# Designing an antibody against a DUF3139 protein

The target is a DUF3139 domain-containing protein from Bacillaceae, possibly just one domain of it: MRKKKLFIGALLVIASLIMMGRDYYLAKEDKPPNFSILSNVYKDGGTKVYTGLGYKVIDYNQIDGRKDVVFVPFYVDAWVIK

The starting antibody has these heavy and light variable domains: VH: QVQLQQSGPELVRPGASVKISCKASGYTYTNIFMNWVKQRPGQGLEWIGWIAPFVGLTKYNEKFKGKATLTVDKSSSTAFMQLSSLTSEDSAVYFCATSYDGPMDYWGQGTTVTVSS VL: DIVMTQAAFSNPVTLGTSASISCRSSKSLLDGKGNNHAYWYLQRPGQSPQLLIYRASNRYSGVPDRFSGSGSGTDFALRISRVEAEDVGVYYCGQDYDNKDTFGTGTKLELK

A model of the two together, with the target as the first chain:
Amino acid sequence: MRKKKLFIGALLVIASLIMMGRDYYLAKEDKPPNFSILSNVYKDGGTKVYTGLGYKVIDYNQIDGRKDVVFVPFYVDAWVIK
Amino acid sequence: QVQLQQSGPELVRPGASVKISCKASGYTYTNIFMNWVKQRPGQGLEWIGWIAPFVGLTKYNEKFKGKATLTVDKSSSTAFMQLSSLTSEDSAVYFCATSYDGPMDYWGQGTTVTVSS
Amino acid sequence: DIVMTQAAFSNPVTLGTSASISCRSSKSLLDGKGNNHAYWYLQRPGQSPQLLIYRASNRYSGVPDRFSGSGSGTDFALRISRVEAEDVGVYYCGQDYDNKDTFGTGTKLELK
Repeated sequence: MRKKKLFIGALLVIASLIMMGRDYYLAKEDKPPNFSILSNVYKDGGTKVYTGLGYKVIDYNQIDGRKDVVFVPFYVDAWVIK
Repeated sequence: QVQLQQSGPELVRPGASVKISCKASGYTYTNIFMNWVKQRPGQGLEWIGWIAPFVGLTKYNEKFKGKATLTVDKSSSTAFMQLSSLTSEDSAVYFCATSYDGPMDYWGQGTTVTVSS
Repeated sequence: DIVMTQAAFSNPVTLGTSASISCRSSKSLLDGKGNNHAYWYLQRPGQSPQLLIYRASNRYSGVPDRFSGSGSGTDFALRISRVEAEDVGVYYCGQDYDNKDTFGTGTKLELK
């Protein structure tokens, strides 16, 4: 019983890390994520924020600014990043 | 030139629903937000929410969740707001207004909704 | 929600003199790029609101240069030099910092 719950918990953590790793590598390629959900869009030209488990992916699309994809911790505000 | 044409005034009974429209024309951008704003007689402006058709997202003022429902028909460039379970507190002028890069730069003429028994 | 605070009435002004309207937010509207997410709107009697100032200090297209905005963080002001009769109305400050808009309660500009 305890070993089964620990094993299932370990599999869930591993799956979470794999999803995070995929979205991290996609961001380095300036591509939208696969395992996070579009949760916000900003009135700056359409910057999109995707929420994952413990992280965000920010797909910048600023009229006179950034047009890149970044991977950040869940608490980062899109307006704070330079 | 951007123009926002809203539907005409509505006289409705308490407990009913009403759906008002805002037709947009003259836009060259696809990444616009349609906002809705309430103004009771002699009162200030109150933001209801926005719909962003280009990404399929809607954001509401918490006060209006369950009261207002925002939709859009992209083929006709028309945004809609449905108000449900109407009370006298819902009697107001309702504006649609667009945003592109922050501010609400274009406003409709307003739609008066009157809730009376 | 971010509360925007305005006085209900300005001090009455004489035509041709200047007026100033203040607005305070409950939270800083300054983002990491140095932009303030504060806006000014005018609603003349019987009309829809119209945008005057965006991002605290930038005049919107077609707005006369006698309108100017200032302030940063939590304190903002709209200044109207050489007030004209058509400037009478209610002035609202607004914000969209957290992608949720709020408006001040409005300040009515009155002439002496």

Residues marked heavy or light are the antibody's, numbered sequentially along each chain. All structures and binding effects here come from prediction, not laboratory testing.

The site centers on a target strand and loop running from Leu38 to Lys48. Initially, heavy CDR-H2 covers target Leu38 and Val41, both chains meet target Lys43, CDR-H3 touches target Ile63, and light CDR-L1 rests on target Trp79.

## The strand and the Lys43 loop

Heavy Leu57 lies against target Leu38, Asn40 and Val41, while heavy Thr58 has no steady contact. What follows from mutating heavy leucine 57 to phenylalanine and threonine 58 to proline?

Result: Predicted binding is improved, and this variant becomes the parent sequence. Phe57 keeps leucine's contacts and adds target Ser39, while Pro58 stays off the target. Heavy Lys59 gains a hydrogen bond to target Asn40, though heavy Asn35 and Ser99 lose theirs to target Lys43. The broad ring may cover the strand better, but proline could also contribute.

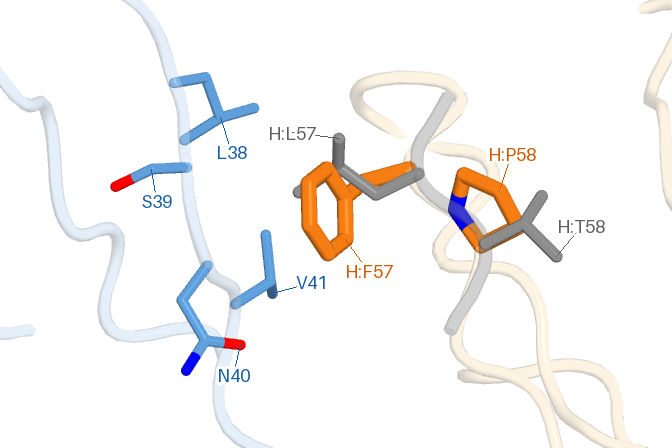
Heavy leucine 57 to phenylalanine and threonine 58 to proline, with old side chains gray, new ones orange and target Leu38 to Val41 blue. In every panel, a dashed line is a polar contact in that particular model; a bond that most other predictions lack is treated as absent in the text.

Heavy Asn31 hydrogen-bonds to the backbone of target Gly45, and light Asn99 to that of target Val41 and Lys43. How does the antibody fare with heavy asparagine 31 to alanine and light asparagine 99 to valine?

Result: It is a far poorer predicted binder, with no reliable placement on the target. Neither new side chain can hydrogen-bond, so one or both amides probably help anchor the antibody.

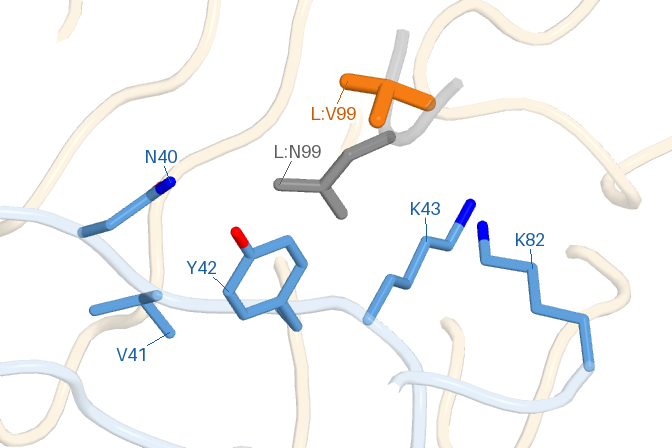
Light asparagine 99 to valine, beside target Asn40 to Lys43 and Lys82.

Heavy Asp101 touches target Ile63, and light Asp101 forms a salt bridge with target Lys43. What about heavy aspartate 101 to histidine with light aspartate 101 to tyrosine?

Result: Predicted binding is greatly reduced. The histidine still meets Ile63, but the tyrosine only rests against Lys43, and heavy Gly102 loses its backbone hydrogen bond to that lysine. Removing the lysine's charge partner is a plausible cause.

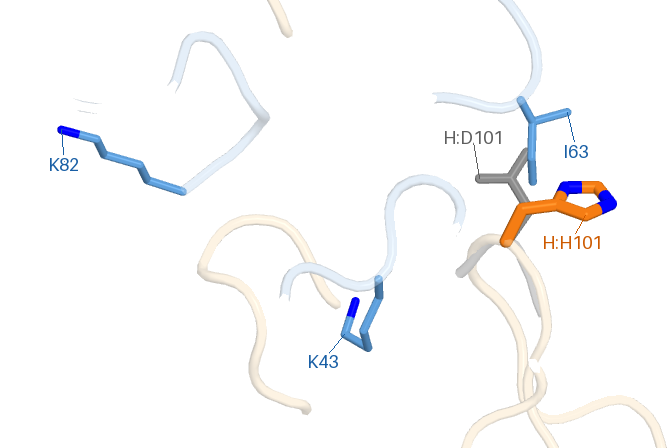
Heavy aspartate 101 to histidine, near target Lys43, Ile63 and Lys82.

Light Arg55 has no steady target contact. What if light arginine 55 to asparagine accompanies heavy aspartate 101 to serine, again at the contact with target Ile63?

Result: Predicted binding is essentially unchanged, and the parent sequence stays. The serine only grazes target Lys43 and Ile63, and the asparagine remains uninvolved. Heavy Asp101 seems dispensable here, suggesting that the previous loss came from the light-chain mutation or from histidine's bulk.

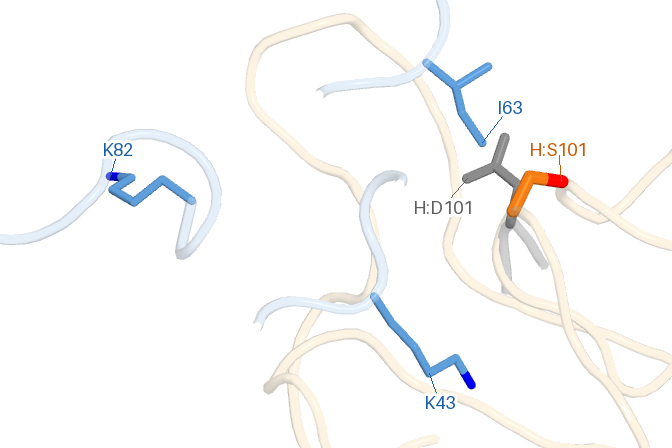
Heavy aspartate 101 to serine, near target Lys43, Ile63 and Lys82.

## CDR-L1 and the target's tail

In the parent sequence, light Asp31 now touches target Ile81 and Lys82, and light His37 touches Lys82. What comes of light aspartate 31 to tryptophan and histidine 37 to tryptophan?

Result: The pair is expected to reduce affinity. Trp37 keeps the Lys82 contact, but Trp31 lies against target Trp79 instead. The large rings may fit poorly beside the end of the target chain.

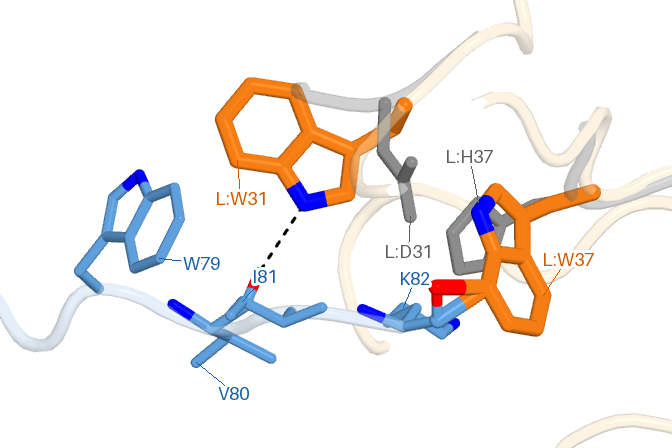
Light aspartate 31 and histidine 37, each to tryptophan, beside target Trp79 to Lys82.

Heavy Phe33 spans target Val41, Tyr42 and Lys43. How does heavy phenylalanine 33 to leucine fare alongside light aspartate 31 to tyrosine, at target Ile81 and Lys82?

Result: This variant is a much poorer predicted binder. Leu33 retains only Lys43, and Tyr31 only Lys82. Both cover less of the target, so either could be responsible.

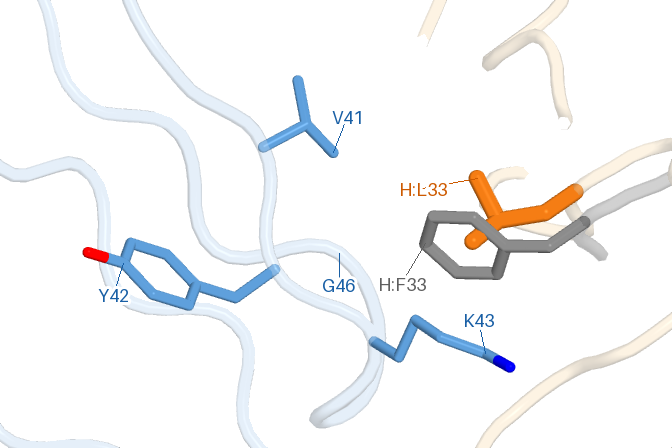
Heavy phenylalanine 33 to leucine, with target Val41, Tyr42, Lys43 and Gly46.

Heavy Ser99 just brushes target Lys43, while light Asp31 still meets the tail. What happens with heavy serine 99 to aspartate and light aspartate 31 to phenylalanine?

Result: Predicted binding falls sharply. Asp99 forms a salt bridge with Lys43, and Phe31 lies along target Trp79, Val80 and Ile81. However, heavy Tyr100 and Asp101 leave target Ile63, and heavy Gly102 loses its hydrogen bond. The new contacts apparently come at the expense of CDR-H3's fit.

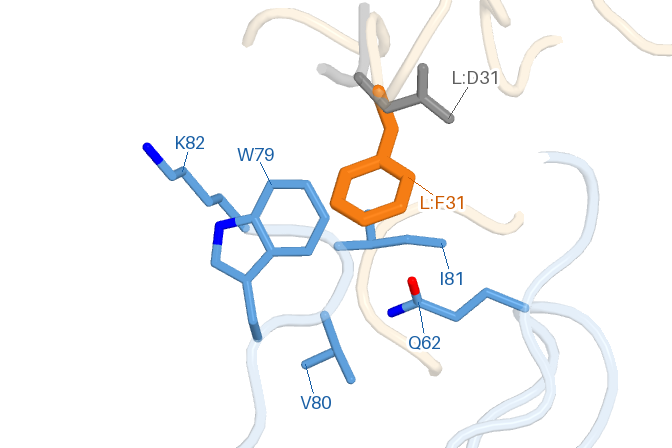
Light aspartate 31 to phenylalanine, with the old binder laid onto the new pose near target Gln62 and Trp79 to Lys82.

Heavy Trp50 rests on target Val41 and Lys43. What does heavy tryptophan 50 to tyrosine do together with light aspartate 31 to tryptophan, at the tail contact?

Result: Predicted binding is reduced. Tyr50 hydrogen-bonds to the backbone of target Val41, and Trp31 to that of target Trp79. Yet heavy Lys59 and Gly102 lose their hydrogen bonds, and light Asp96 loses a salt bridge to target Lys43, which may outweigh the gains.

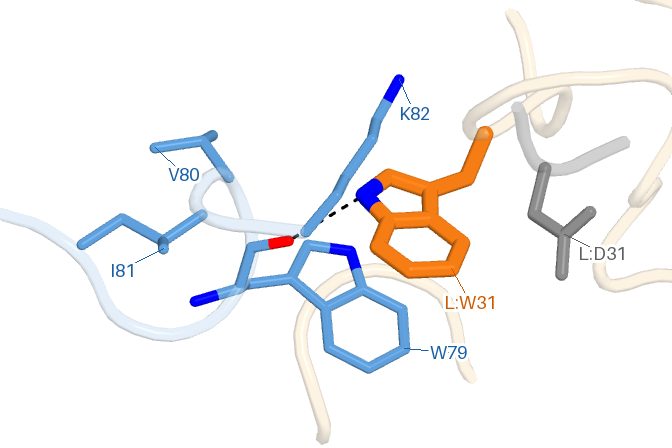
Light aspartate 31 to tryptophan, beside target Trp79 to Lys82.

Heavy Pro53 makes no steady contact. What is the effect of heavy proline 53 to valine with light aspartate 31 to alanine, again at target Ile81 and Lys82?

Result: The variant is a better predicted binder and becomes the parent sequence. Ala31 keeps both contacts, light Tyr97 gains target Ile81, and light Asp96 packs against target Lys43. A small side chain may let the light chain settle closer, although Val53, still off the target, could help indirectly.

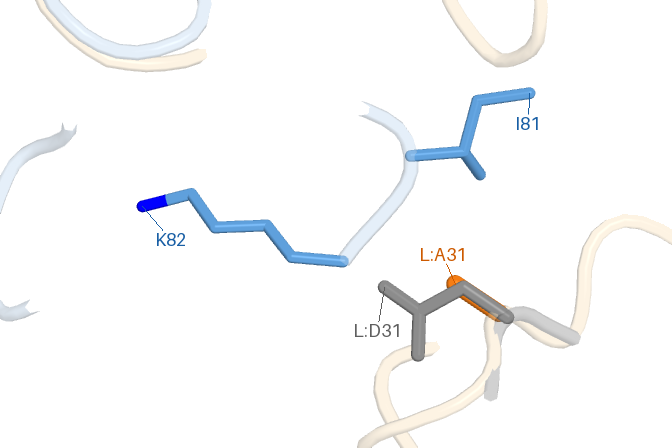
Light aspartate 31 to alanine, beside target Ile81 and Lys82.

## The heavy-chain loops

Heavy Asn31 bonds to target Gly45, and heavy Phe33 covers target Val41 to Lys43. What about heavy asparagine 31 to methionine and phenylalanine 33 to asparagine?

Result: These mutations are expected to reduce affinity greatly, and no dependable pose emerges. Losing the hydrogen bond, the aromatic surface or both probably loosens the hold on the target loop.

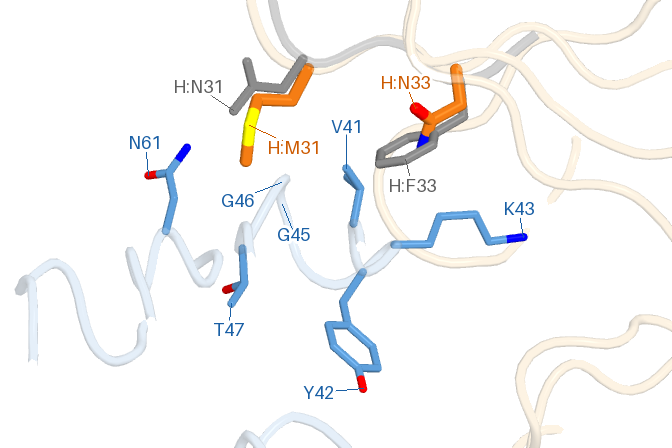
Heavy asparagine 31 to methionine and phenylalanine 33 to asparagine, laid onto the earlier pose near target Val41 to Lys43, Gly45 and Gly46.

Heavy Tyr100 touches target Ile63, and the backbone of heavy Gly102 bonds to target Lys43. What follows from heavy tyrosine 100 to lysine and glycine 102 to alanine?

Result: The variant is a poorer predicted binder. Lys100 leaves Ile63 and scarcely reaches Lys43, Ala102 has no steady contact, and light-chain contacts with the tail thin out. Glycine may permit a backbone shape that alanine disfavors, though the lysine could matter too.

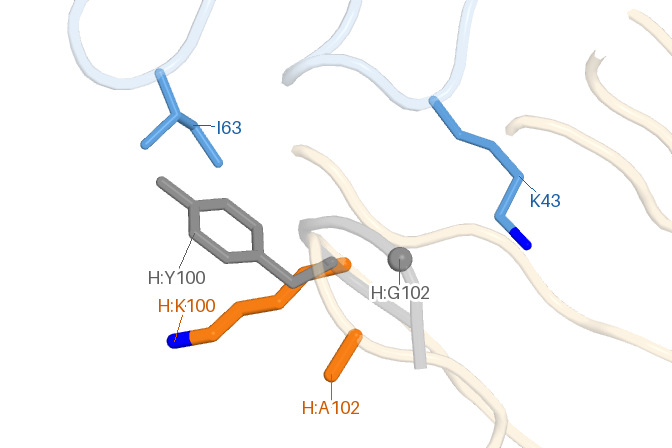
Heavy tyrosine 100 to lysine and glycine 102 to alanine, near target Lys43 and Ile63.

Light Tyr60 has no steady contact. How does light tyrosine 60 to phenylalanine fare with heavy tyrosine 100 to arginine, at target Ile63?

Result: The pair is expected to enhance affinity and joins the parent sequence. Arg100 keeps Ile63, heavy Asp101 gains target Asp44, and Phe60 stays off the target. These small contact changes do not clearly explain the gain.

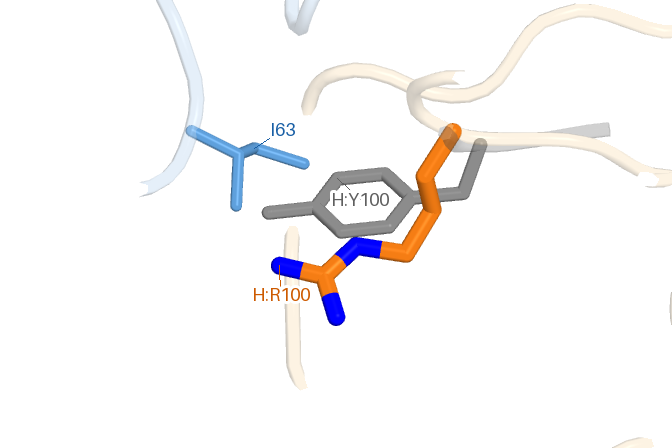
Heavy tyrosine 100 to arginine, beside target Ile63.

Heavy Phe57 covers target Leu38 to Val41, and heavy Gly102 still bonds to target Lys43. What happens with heavy phenylalanine 57 to leucine and glycine 102 to tyrosine?

Result: Predicted binding is greatly reduced, and the pose becomes uncertain. The starting antibody accommodates Leu57, so crowding by Tyr102 is the likelier cause.

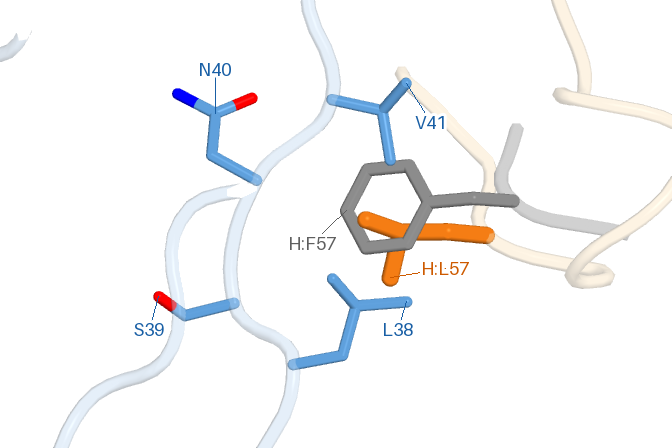
Heavy phenylalanine 57 to leucine, beside target Leu38 to Val41.

On the same strand, heavy Lys59 hydrogen-bonds to target Asn40. What if heavy phenylalanine 57 to leucine comes with heavy lysine 59 to threonine?

Result: Affinity is expected to drop. Leu57 no longer reaches target Ser39, and Thr59 loses the hydrogen bond. Both shorter side chains probably hold the strand less well.

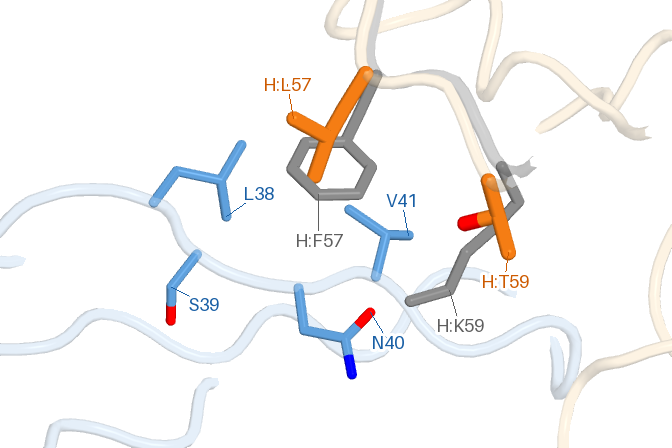
Heavy phenylalanine 57 to leucine and lysine 59 to threonine, beside target Leu38 to Val41.

Heavy Asp101 now touches target Asp44 and Ile63 and forms a salt bridge with target Lys82. What comes of heavy aspartate 101 to tryptophan, with heavy phenylalanine 57 to tryptophan on the strand?

Result: This is a far poorer predicted binder, without a trustworthy pose. Either ring may be too large, and the salt bridge cannot form.

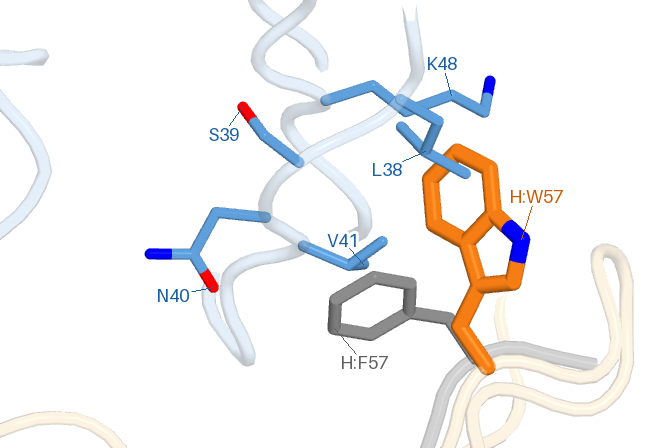
Heavy phenylalanine 57 to tryptophan, laid onto the earlier pose near target Leu38 to Val41 and Lys48.

## What the target asks of a binder

The best design is a far better predicted binder than the start, with a confidently modelled interface. It carries heavy Val53, Phe57, Pro58 and Arg100, and light Ala31 and Phe60: VH: QVQLQQSGPELVRPGASVKISCKASGYTYTNIFMNWVKQRPGQGLEWIGWIAVFVGFPKYNEKFKGKATLTVDKSSSTAFMQLSSLTSEDSAVYFCATSRDGPMDYWGQGTTVTVSS VL: DIVMTQAAFSNPVTLGTSASISCRSSKSLLAGKGNNHAYWYLQRPGQSPQLLIYRASNRFSGVPDRFSGSGSGTDFALRISRVEAEDVGVYYCGQDYDNKDTFGTGTKLELK

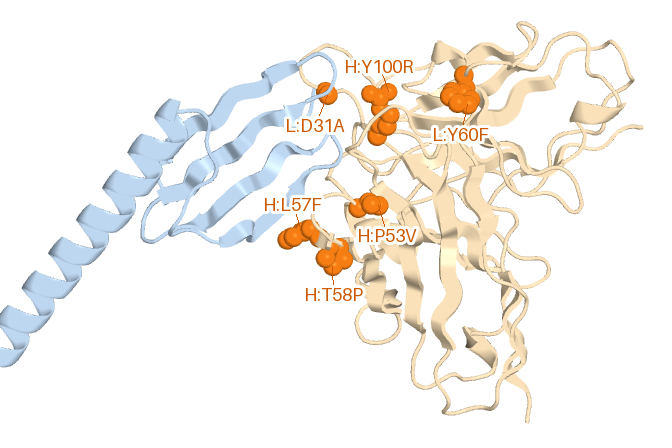
The final complex, with the target pale blue, the antibody pale orange and side chains that differ from the start as orange spheres.

Because mutations come in pairs, individual roles remain inferences. The predictions favor phenylalanines at heavy 33 and 57 over target Leu38 to Lys43, with heavy Lys59 reaching target Asn40. They favor asparagines at heavy 31 and light 99 for bonding to the target's backbone. Target Lys43 appears central, met by light Asp96 and Asp101, heavy Trp50 and the backbone of heavy Gly102. Heavy Arg100 suits the contact with target Ile63, and a small residue at light 31 suits target Ile81.

The predictions argue against aromatic residues at light 31, rings at heavy 101, replacing heavy Gly102, and gaining new contacts at the cost of the existing network around target Lys43.